Side-chain swaps in a minibinder against a Sphingomonas phage gp6-like head-tail connector protein

Target, the gp6-like connector protein: MAAGDGTVLTLAAARAHLRVSASTPDEAIADVLLAAEERIESFLGRPLVGDAGWTDADAVPRLVAHCVKLALTDFYVNREAPELTDDQLRPMIGRHMVLSVG

Starting binder, 92 residues: SPAEFAADLEGFEDEEAAREYLRDYAEEFMEDLMAEAPEVSPEEREKAYRAQSSITGRIKRALRNKGFSEEEVEELIQDMRDHLRELYEERQ

Backbone model:
């Protein structure tokens, strides 16, 4: 796993999804990618990859990976005012949520 | 700077590029939805499709930053939504 990769998306995949120019620094994308993965982890209540998550990136459900891309685009374009909501995520990946018992 | 968002996005350099990007975006979602379809009900598939259709409007800021007019932005987004609907209906 190269520097700047997320656990679900490589930095290269993130750059390709955003279609940023070659001159855009990797560091700018890497931070946003980590935030996007954390946003989806927060919604699901679980890590995406690891002991409590899926085994590796290939095991992550395709719609979960898709929602990481949605969050990536949202944070990159709407940085100060992210617009992606839990209500929008729930129809796509809500079946993967870990229910917290209070 | 990258913080000004869509200034660095090459997928929106002109109308043809933007349309191609948005069609690819719709097709990628549909492939992912269908890959999971055996594990989700028809009702759940439709809810996911409708959520995706509503989310694509968030690309509007990127398009505006590239200089597309409001009319062009709405047309591009609607074209993408129409394509997504065609893809979804073909798979029902």
């Amino acid at each position: 796993m190269a520097a700047g990769d997320g656990t679900v998306l490589t930095l290269a995949a993130a750059r390709a999804h955003l279609r940023v120019s070659a001159s855009t620094p990797d560091e700018a994308i890497a931070d946003v990618l980590l935030a996007a993965e954390e946003r989806i982890e927060s919604f699901l209540g679980r890590p995406l990859v690891g002991d409590a998550g899926w085994t590796d990136a290939d095991a992550v459900p395709r719609l979960v990976a898709h929602c990481v891309k949605l969050a990536l685009t949202d944070f990159y374009v709407n940085r100060e005012a992210p617009e992606l909501t839990d209500d929008q995520l729930r129809p796509m990946i809500g079946r993967h949520m870990v229910l917290s018992v209070g | 700077s990258p913080a000004e968002f869509a200034a660095d996005l090459e997928g929106f350099e002109d109308e043809e590029a933007a349309r191609e990007y948005l069609r690819d975006y719709a097709e990628e979602f549909m492939e992912d939805l269908m890959a999971e379809a055996p594990e989700v009900s028809p009702e759940e598939r439709e809810k996911a499709y409708r959520a995706q259709s509503s989310i694509t409007g968030r690309i509007k800021r990127a398009l505006r930053n590239k200089g597309f007019s409001e009319e062009e932005v709405e047309e591009l987004i609607q074209d993408m939504r129409d394509h997504l609907r065609e893809l979804y209906e073909e798979r029902q």

The site ran from the target's His17–Thr24 segment across a helical surface bearing Arg62, Leu63, Val77, Asn78, Met92 and Arg95. Binder helix 1 and the following loop met the first segment, helix 2 reached from target Arg19 to Arg95, helix 3 covered Met92, and helix 4 lay beside Val77 and Asn78. All structures and binding effects here were computed, not measured, and may be mistaken. Each candidate was compared with the reference, the best design up to that point.

1. The first candidate combined E28H and E36K in helix 2. Binder Glu28 had formed a salt bridge with target Lys69, while Glu36 had paired with target Arg95 and hydrogen-bonded to the backbone of Arg62 and Leu63. The predicted loss was large, and neither swap was kept. The binder could no longer be placed reliably. Removing both acids from a basic surface, and putting a positive charge near Arg95, was a plausible cause, although the swaps were not separated.

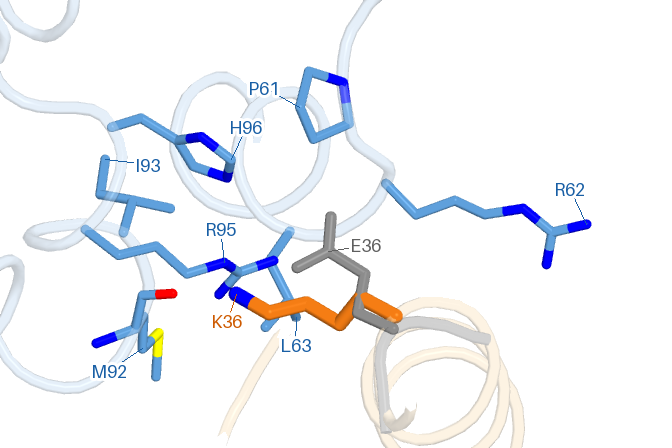
E36K laid onto the earlier design's pose, with the old side chain gray, the new one orange, and target residues including Arg62, Leu63 and Arg95 blue. These views use one predicted model apiece and draw its polar contacts as dashes; the text follows the consensus of the predictions, so the two can differ.

2. I55A shortened a binder loop residue that had rested on target Gln88, and R61W replaced a helix 4 arginine that had touched target Val77 and hydrogen-bonded to Asn78. This candidate came out behind in the prediction and was dropped. Both new side chains only grazed the target, though binder Leu33 gained contact with target Leu63. The lost packing, the lost hydrogen bond or both may have been responsible.

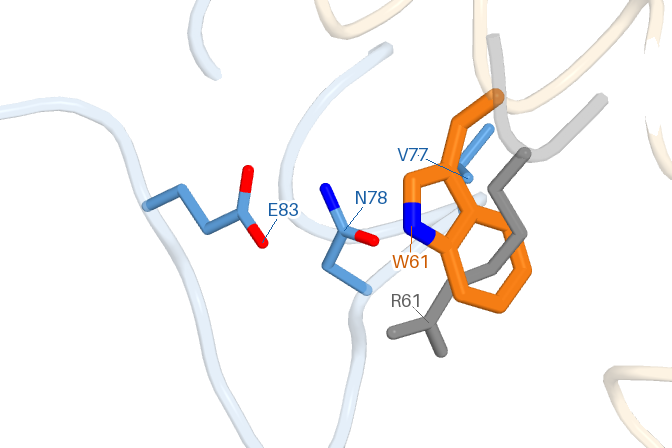
R61W beside target Val77, Asn78 and Glu83.

3. F5Y and E10Y altered helix 1 and the next loop. Binder Phe5 had lain against target Tyr76 and Arg79, and Glu10 had touched target Ser21 and bonded backbone to backbone with Arg19. Predicted binding hardly changed, so the reference stood. Tyr5 now met target Pro25 and Ala28, and Tyr10 extended the backbone pairing to target Leu18. Losses elsewhere, including binder Asp8's backbone bond to target Ser21, may have offset these additions.

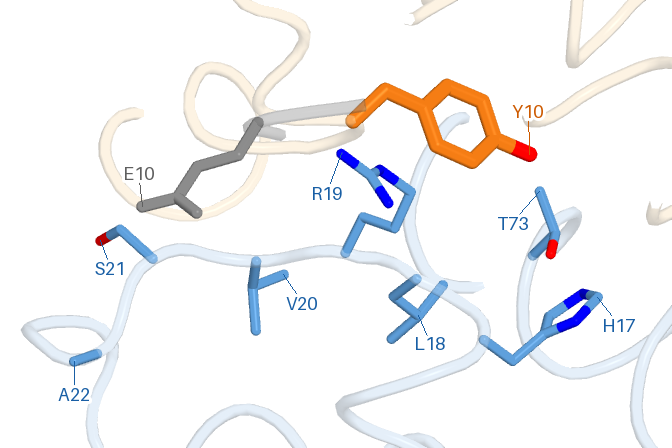
E10Y with target His17 through Ala22 and Thr73.

4. L33R in helix 2 and S54Q in helix 3 changed residues that had only brushed target Leu63 and Gln88, respectively. By the model, this candidate was far less likely to bind, and it was set aside. No dependable bound arrangement emerged. An arginine may have been poorly suited to hydrophobic Leu63 and its basic surroundings, but a contribution from S54Q could not be excluded.

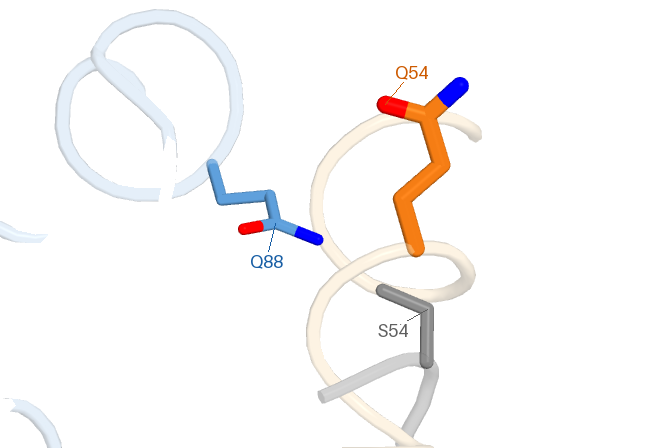
S54Q near target Gln88.

5. R61N placed a shorter, neutral side chain where binder Arg61 had contacted target Val77 and Asn78. The prediction was level with the reference, which was retained. Asn61 hydrogen-bonded to target Asn78 and Glu83, suggesting that a polar residue could serve here without arginine's length or charge.

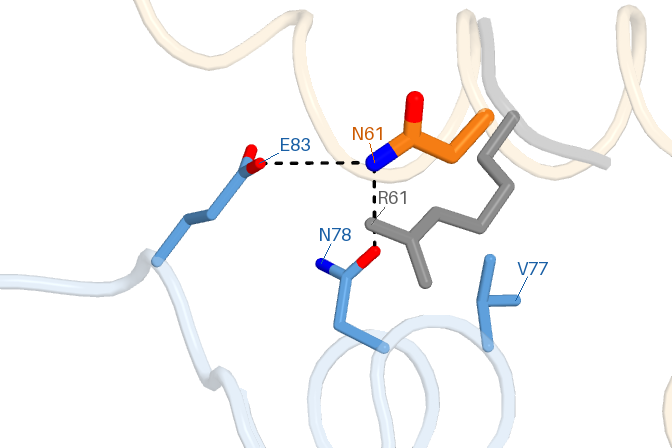
R61N with target Val77, Asn78 and Glu83.

6. A48L and A62I enlarged alanines in helices 3 and 4 that had sat against target Met92 and Val77, respectively. Together they were predicted to impair binding and were not carried forward. Leu48 also reached target Leu63 and Ile62 stayed on Val77, but binder Gln52 lost its packing against Met92. The added bulk may have disturbed an already close fit.

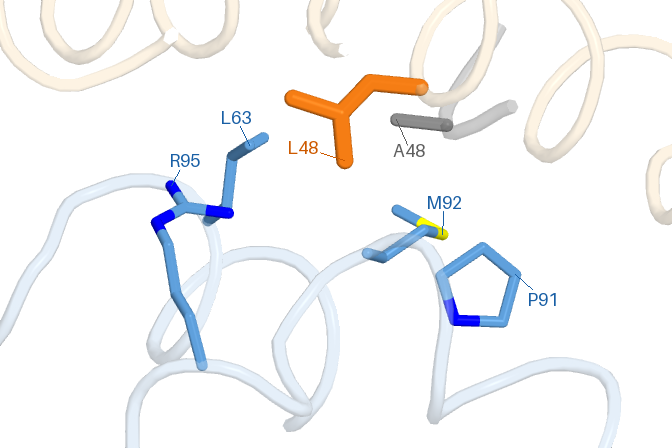
A48L among target Leu63, Pro91, Met92 and Arg95.

7. G57K added a side chain in helix 4, where binder Gly57 had made no lasting target contact. It was expected neither to help nor to hurt, and the glycine stayed. Lys57 lay against target Glu83 without forming a salt bridge, so the nearness of opposite charges apparently added little.

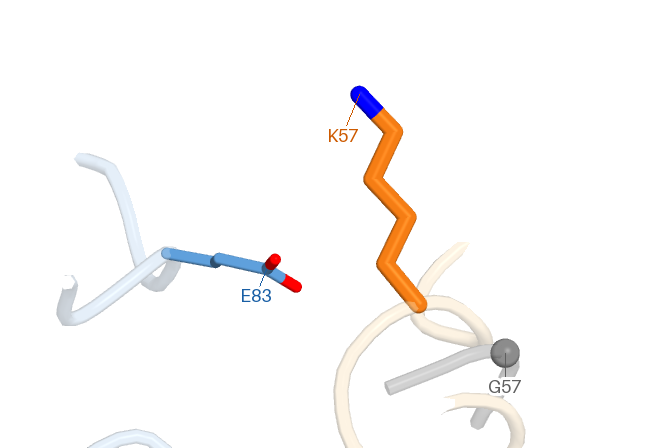
G57K next to target Glu83.

8. A48L was next tested alone, again replacing the alanine that faced target Met92. The candidate tied with the reference in the prediction and was not adopted. Leu48 touched target Pro91 and Met92, and the binder shifted, gaining a hydrogen bond to target His66 while losing bonds to Arg19 and Ser21. The predicted loss in candidate 6 therefore probably arose from A62I or from the combination.

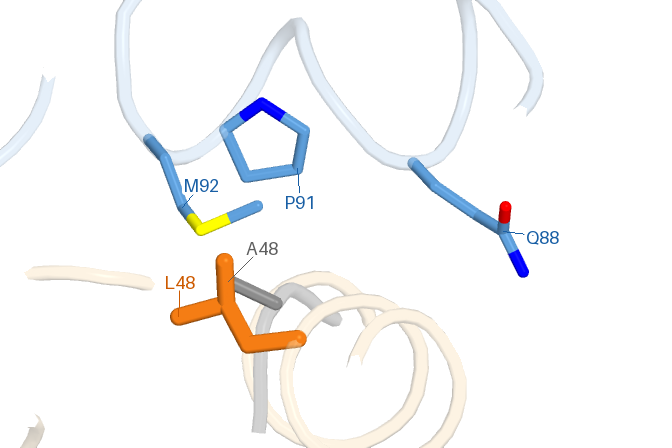
A48L with target Gln88, Pro91 and Met92, the old binder laid onto the new pose.

9. R58S shortened a helix 4 residue that had made only glancing contact with target Asp74, Val77, Asn78 and Glu83. The swap was predicted to improve binding, and this candidate became the reference. Ser58 hydrogen-bonded to Asp74 and Asn78. A small hydroxyl group probably fitted this polar patch better than a long, flexible arginine, despite the nearby acids.

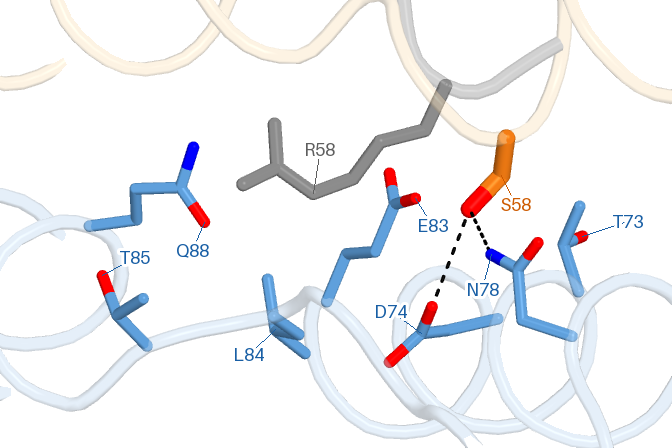
R58S amid target residues including Asp74, Asn78 and Glu83.

10. L9A trimmed a binder loop residue that had nestled against target Leu18 and Tyr76. The model showed no clear difference, and the leucine was kept. Ala9 had no consistent partner, but binder Phe12 gained contact with target Arg19, and binder Ile55 with target Leu70. Such rearrangements may have made up for the missing side chain.

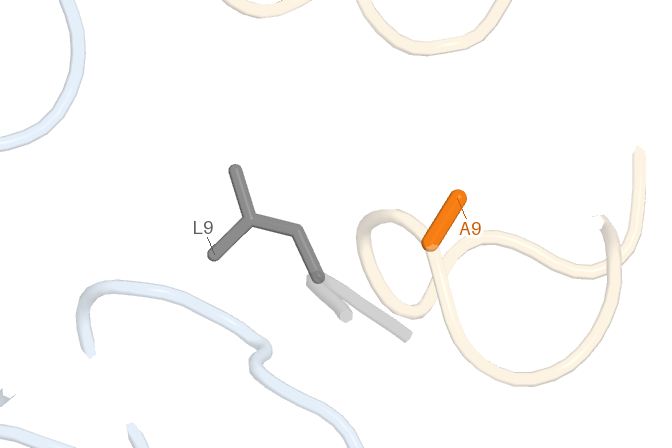
L9A, the old binder laid onto the new pose, with no target residue near enough to be drawn.

11. D24E and D32Y changed helix 2 aspartates that had formed salt bridges with target Arg19 and Arg62, respectively. The result was a predicted loss, leaving the reference in place. Glu24 preserved its bridge, whereas Tyr32 spread over target Arg62, Leu63 and His66 with no charge pairing. Losing the Arg62 bridge was a likely cause, though neither swap was tested alone and binder Leu9 also left target Leu18.

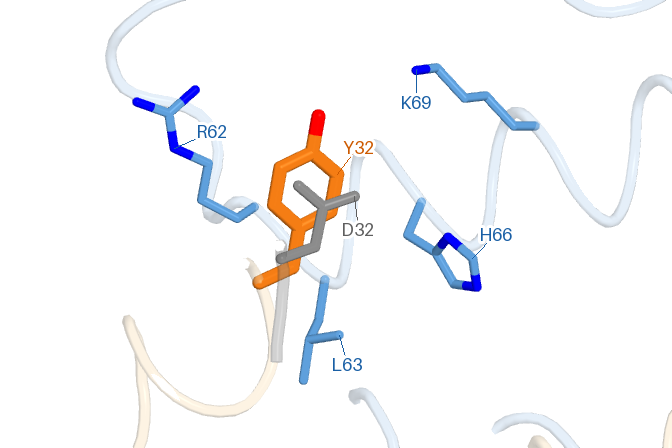
D32Y with target Arg62, Leu63, His66 and Lys69.

12. Y21T and E31A both lay in helix 2. Binder Tyr21 had hydrogen-bonded to the backbone of target His17 and leaned on Arg19, while Glu31 had scarcely reached target Arg62. The pair came out ahead in the prediction, and both entered the reference. Thr21 still touched Arg19, and Ala31 remained peripheral. Binder Tyr25 took over the His17 bond, and binder Asp32 gained a salt bridge with target Lys69, although some hydrophobic contacts lapsed. Helix 2 may have settled more favorably, but neither swap could be credited alone.

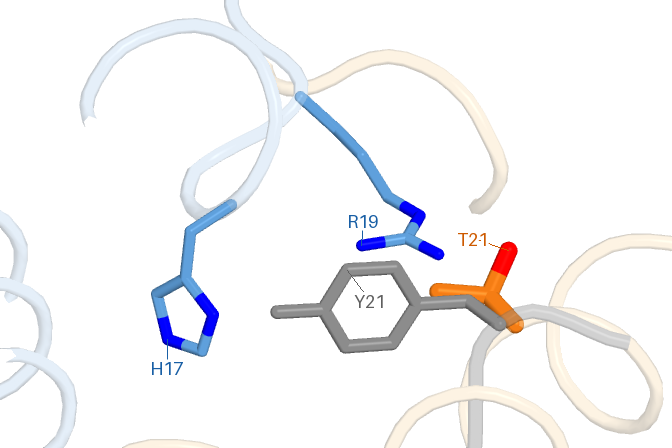
Y21T beside target His17 and Arg19.

13. T21D put an acid where binder Thr21 had touched target Arg19. Computed binding stayed about the same, so the threonine remained. Asp21 did form a salt bridge with Arg19, and binder Tyr25 hydrogen-bonded to the same residue. Since binder Asp24 already paired with that arginine, another acid may have had little to add.

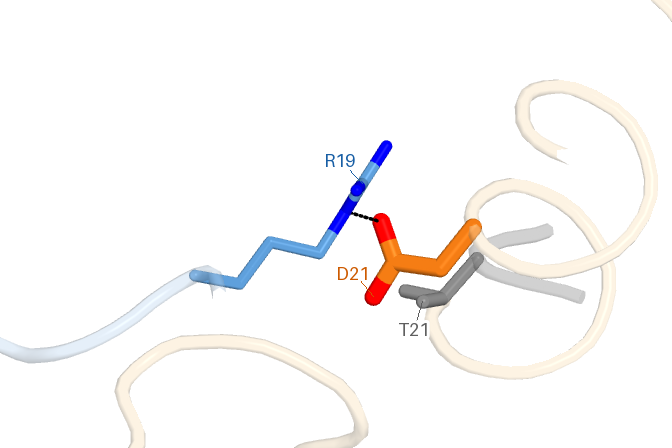
T21D facing target Arg19.

14. E10F introduced an aromatic ring at the loop position that had contacted target Ser21 and the backbone of Arg19. Neither a gain nor a loss was predicted, and the reference was unchanged. Phe10 touched target Thr73 and paired its backbone with target Leu18. As with tyrosine at this position, the tolerance probably reflected reliance on main-chain hydrogen bonds.

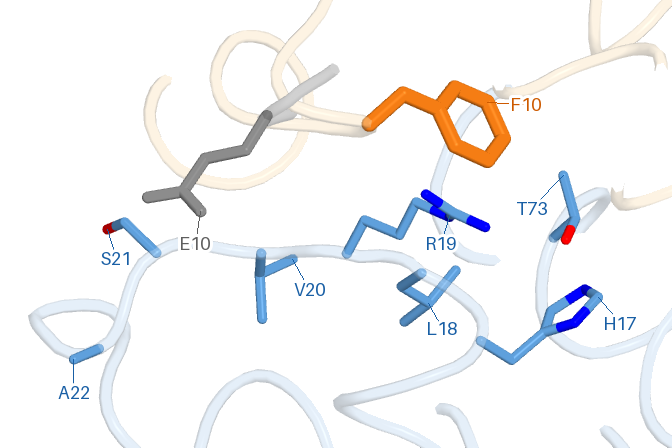
E10F alongside target His17 through Ala22 and Thr73.

15. V40M lengthened a residue in the loop after helix 2, where valine had only skimmed target Arg95. This swap was expected to help and joined the reference. Met40 lay against both target Leu63 and Arg95, so its flexible, nonpolar chain plausibly filled space that valine could not reach. Farther away, the binder gained hydrogen bonds to target Arg19 and Ser21 but lost the salt bridge to Lys69.

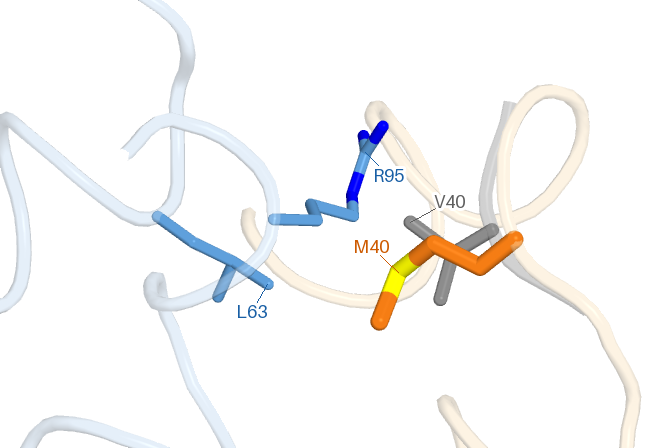
V40M with target Leu63 and Arg95.

16. E36D shortened the helix 2 acid that had bonded to target Arg95, His96 and the backbone of Arg62 and Leu63. By the model, binding was about as likely as before, and the glutamate was retained. Asp36 kept the salt bridge and backbone bonds, though not the bond to His96. The carboxylate thus seemed to matter more than the exact chain length.

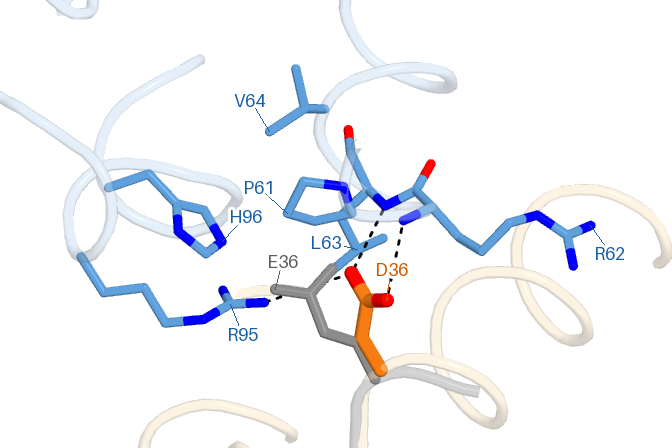
E36D among target residues including Arg62, Leu63, Arg95 and His96.

The best design overall was candidate 15, which carried Y21T, E31A, V40M and R58S. It came out far ahead of the start in the prediction, and its interface was modelled with confidence.

Final binder: SPAEFAADLEGFEDEEAARETLRDYAEEFMADLMAEAPEMSPEEREKAYRAQSSITGSIKRALRNKGFSEEEVEELIQDMRDHLRELYEERQ

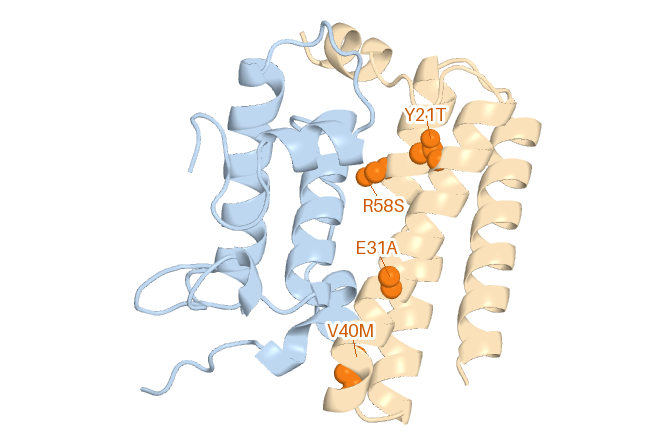
The whole final complex, with the target pale blue, the binder pale orange, and side chains that differ from the start as orange spheres.

The predictions favored an acidic face on binder helix 2, matched to the target's arginines. In the final design, binder Asp24 and Glu28 paired with target Arg19, Asp32 with target Arg62, and Glu36 with target Arg95. Either acid served at position 36, where the carboxylate also held the target backbone. Beside these charges, binder Phe29, Leu33, Met40, Ala48 and Ala51 covered the hydrophobic patch at target Leu63 and Met92, with methionine's longer reach preferred over valine at position 40.

On binder helix 4, the predictions favored a small hydrogen-bonding residue at position 58, facing target Asp74 and Asn78, and accepted arginine or asparagine at 61. Binder residues 8, 10 and 11 paired with the backbone of the target's Arg19–Ser21 loop, and the side chains at 9 and 10 tolerated change. Smaller residues at binder positions 21 and 31 were favored as a pair.

The changes to avoid were seen only in paired swaps, so their individual effects remained uncertain. The predictions disfavored candidates that removed the binder's salt-bridging acids at 28, 32 or 36, put arginine at 33 with glutamine at 54, combined alanine at 55 with tryptophan at 61, or enlarged both alanines at 48 and 62.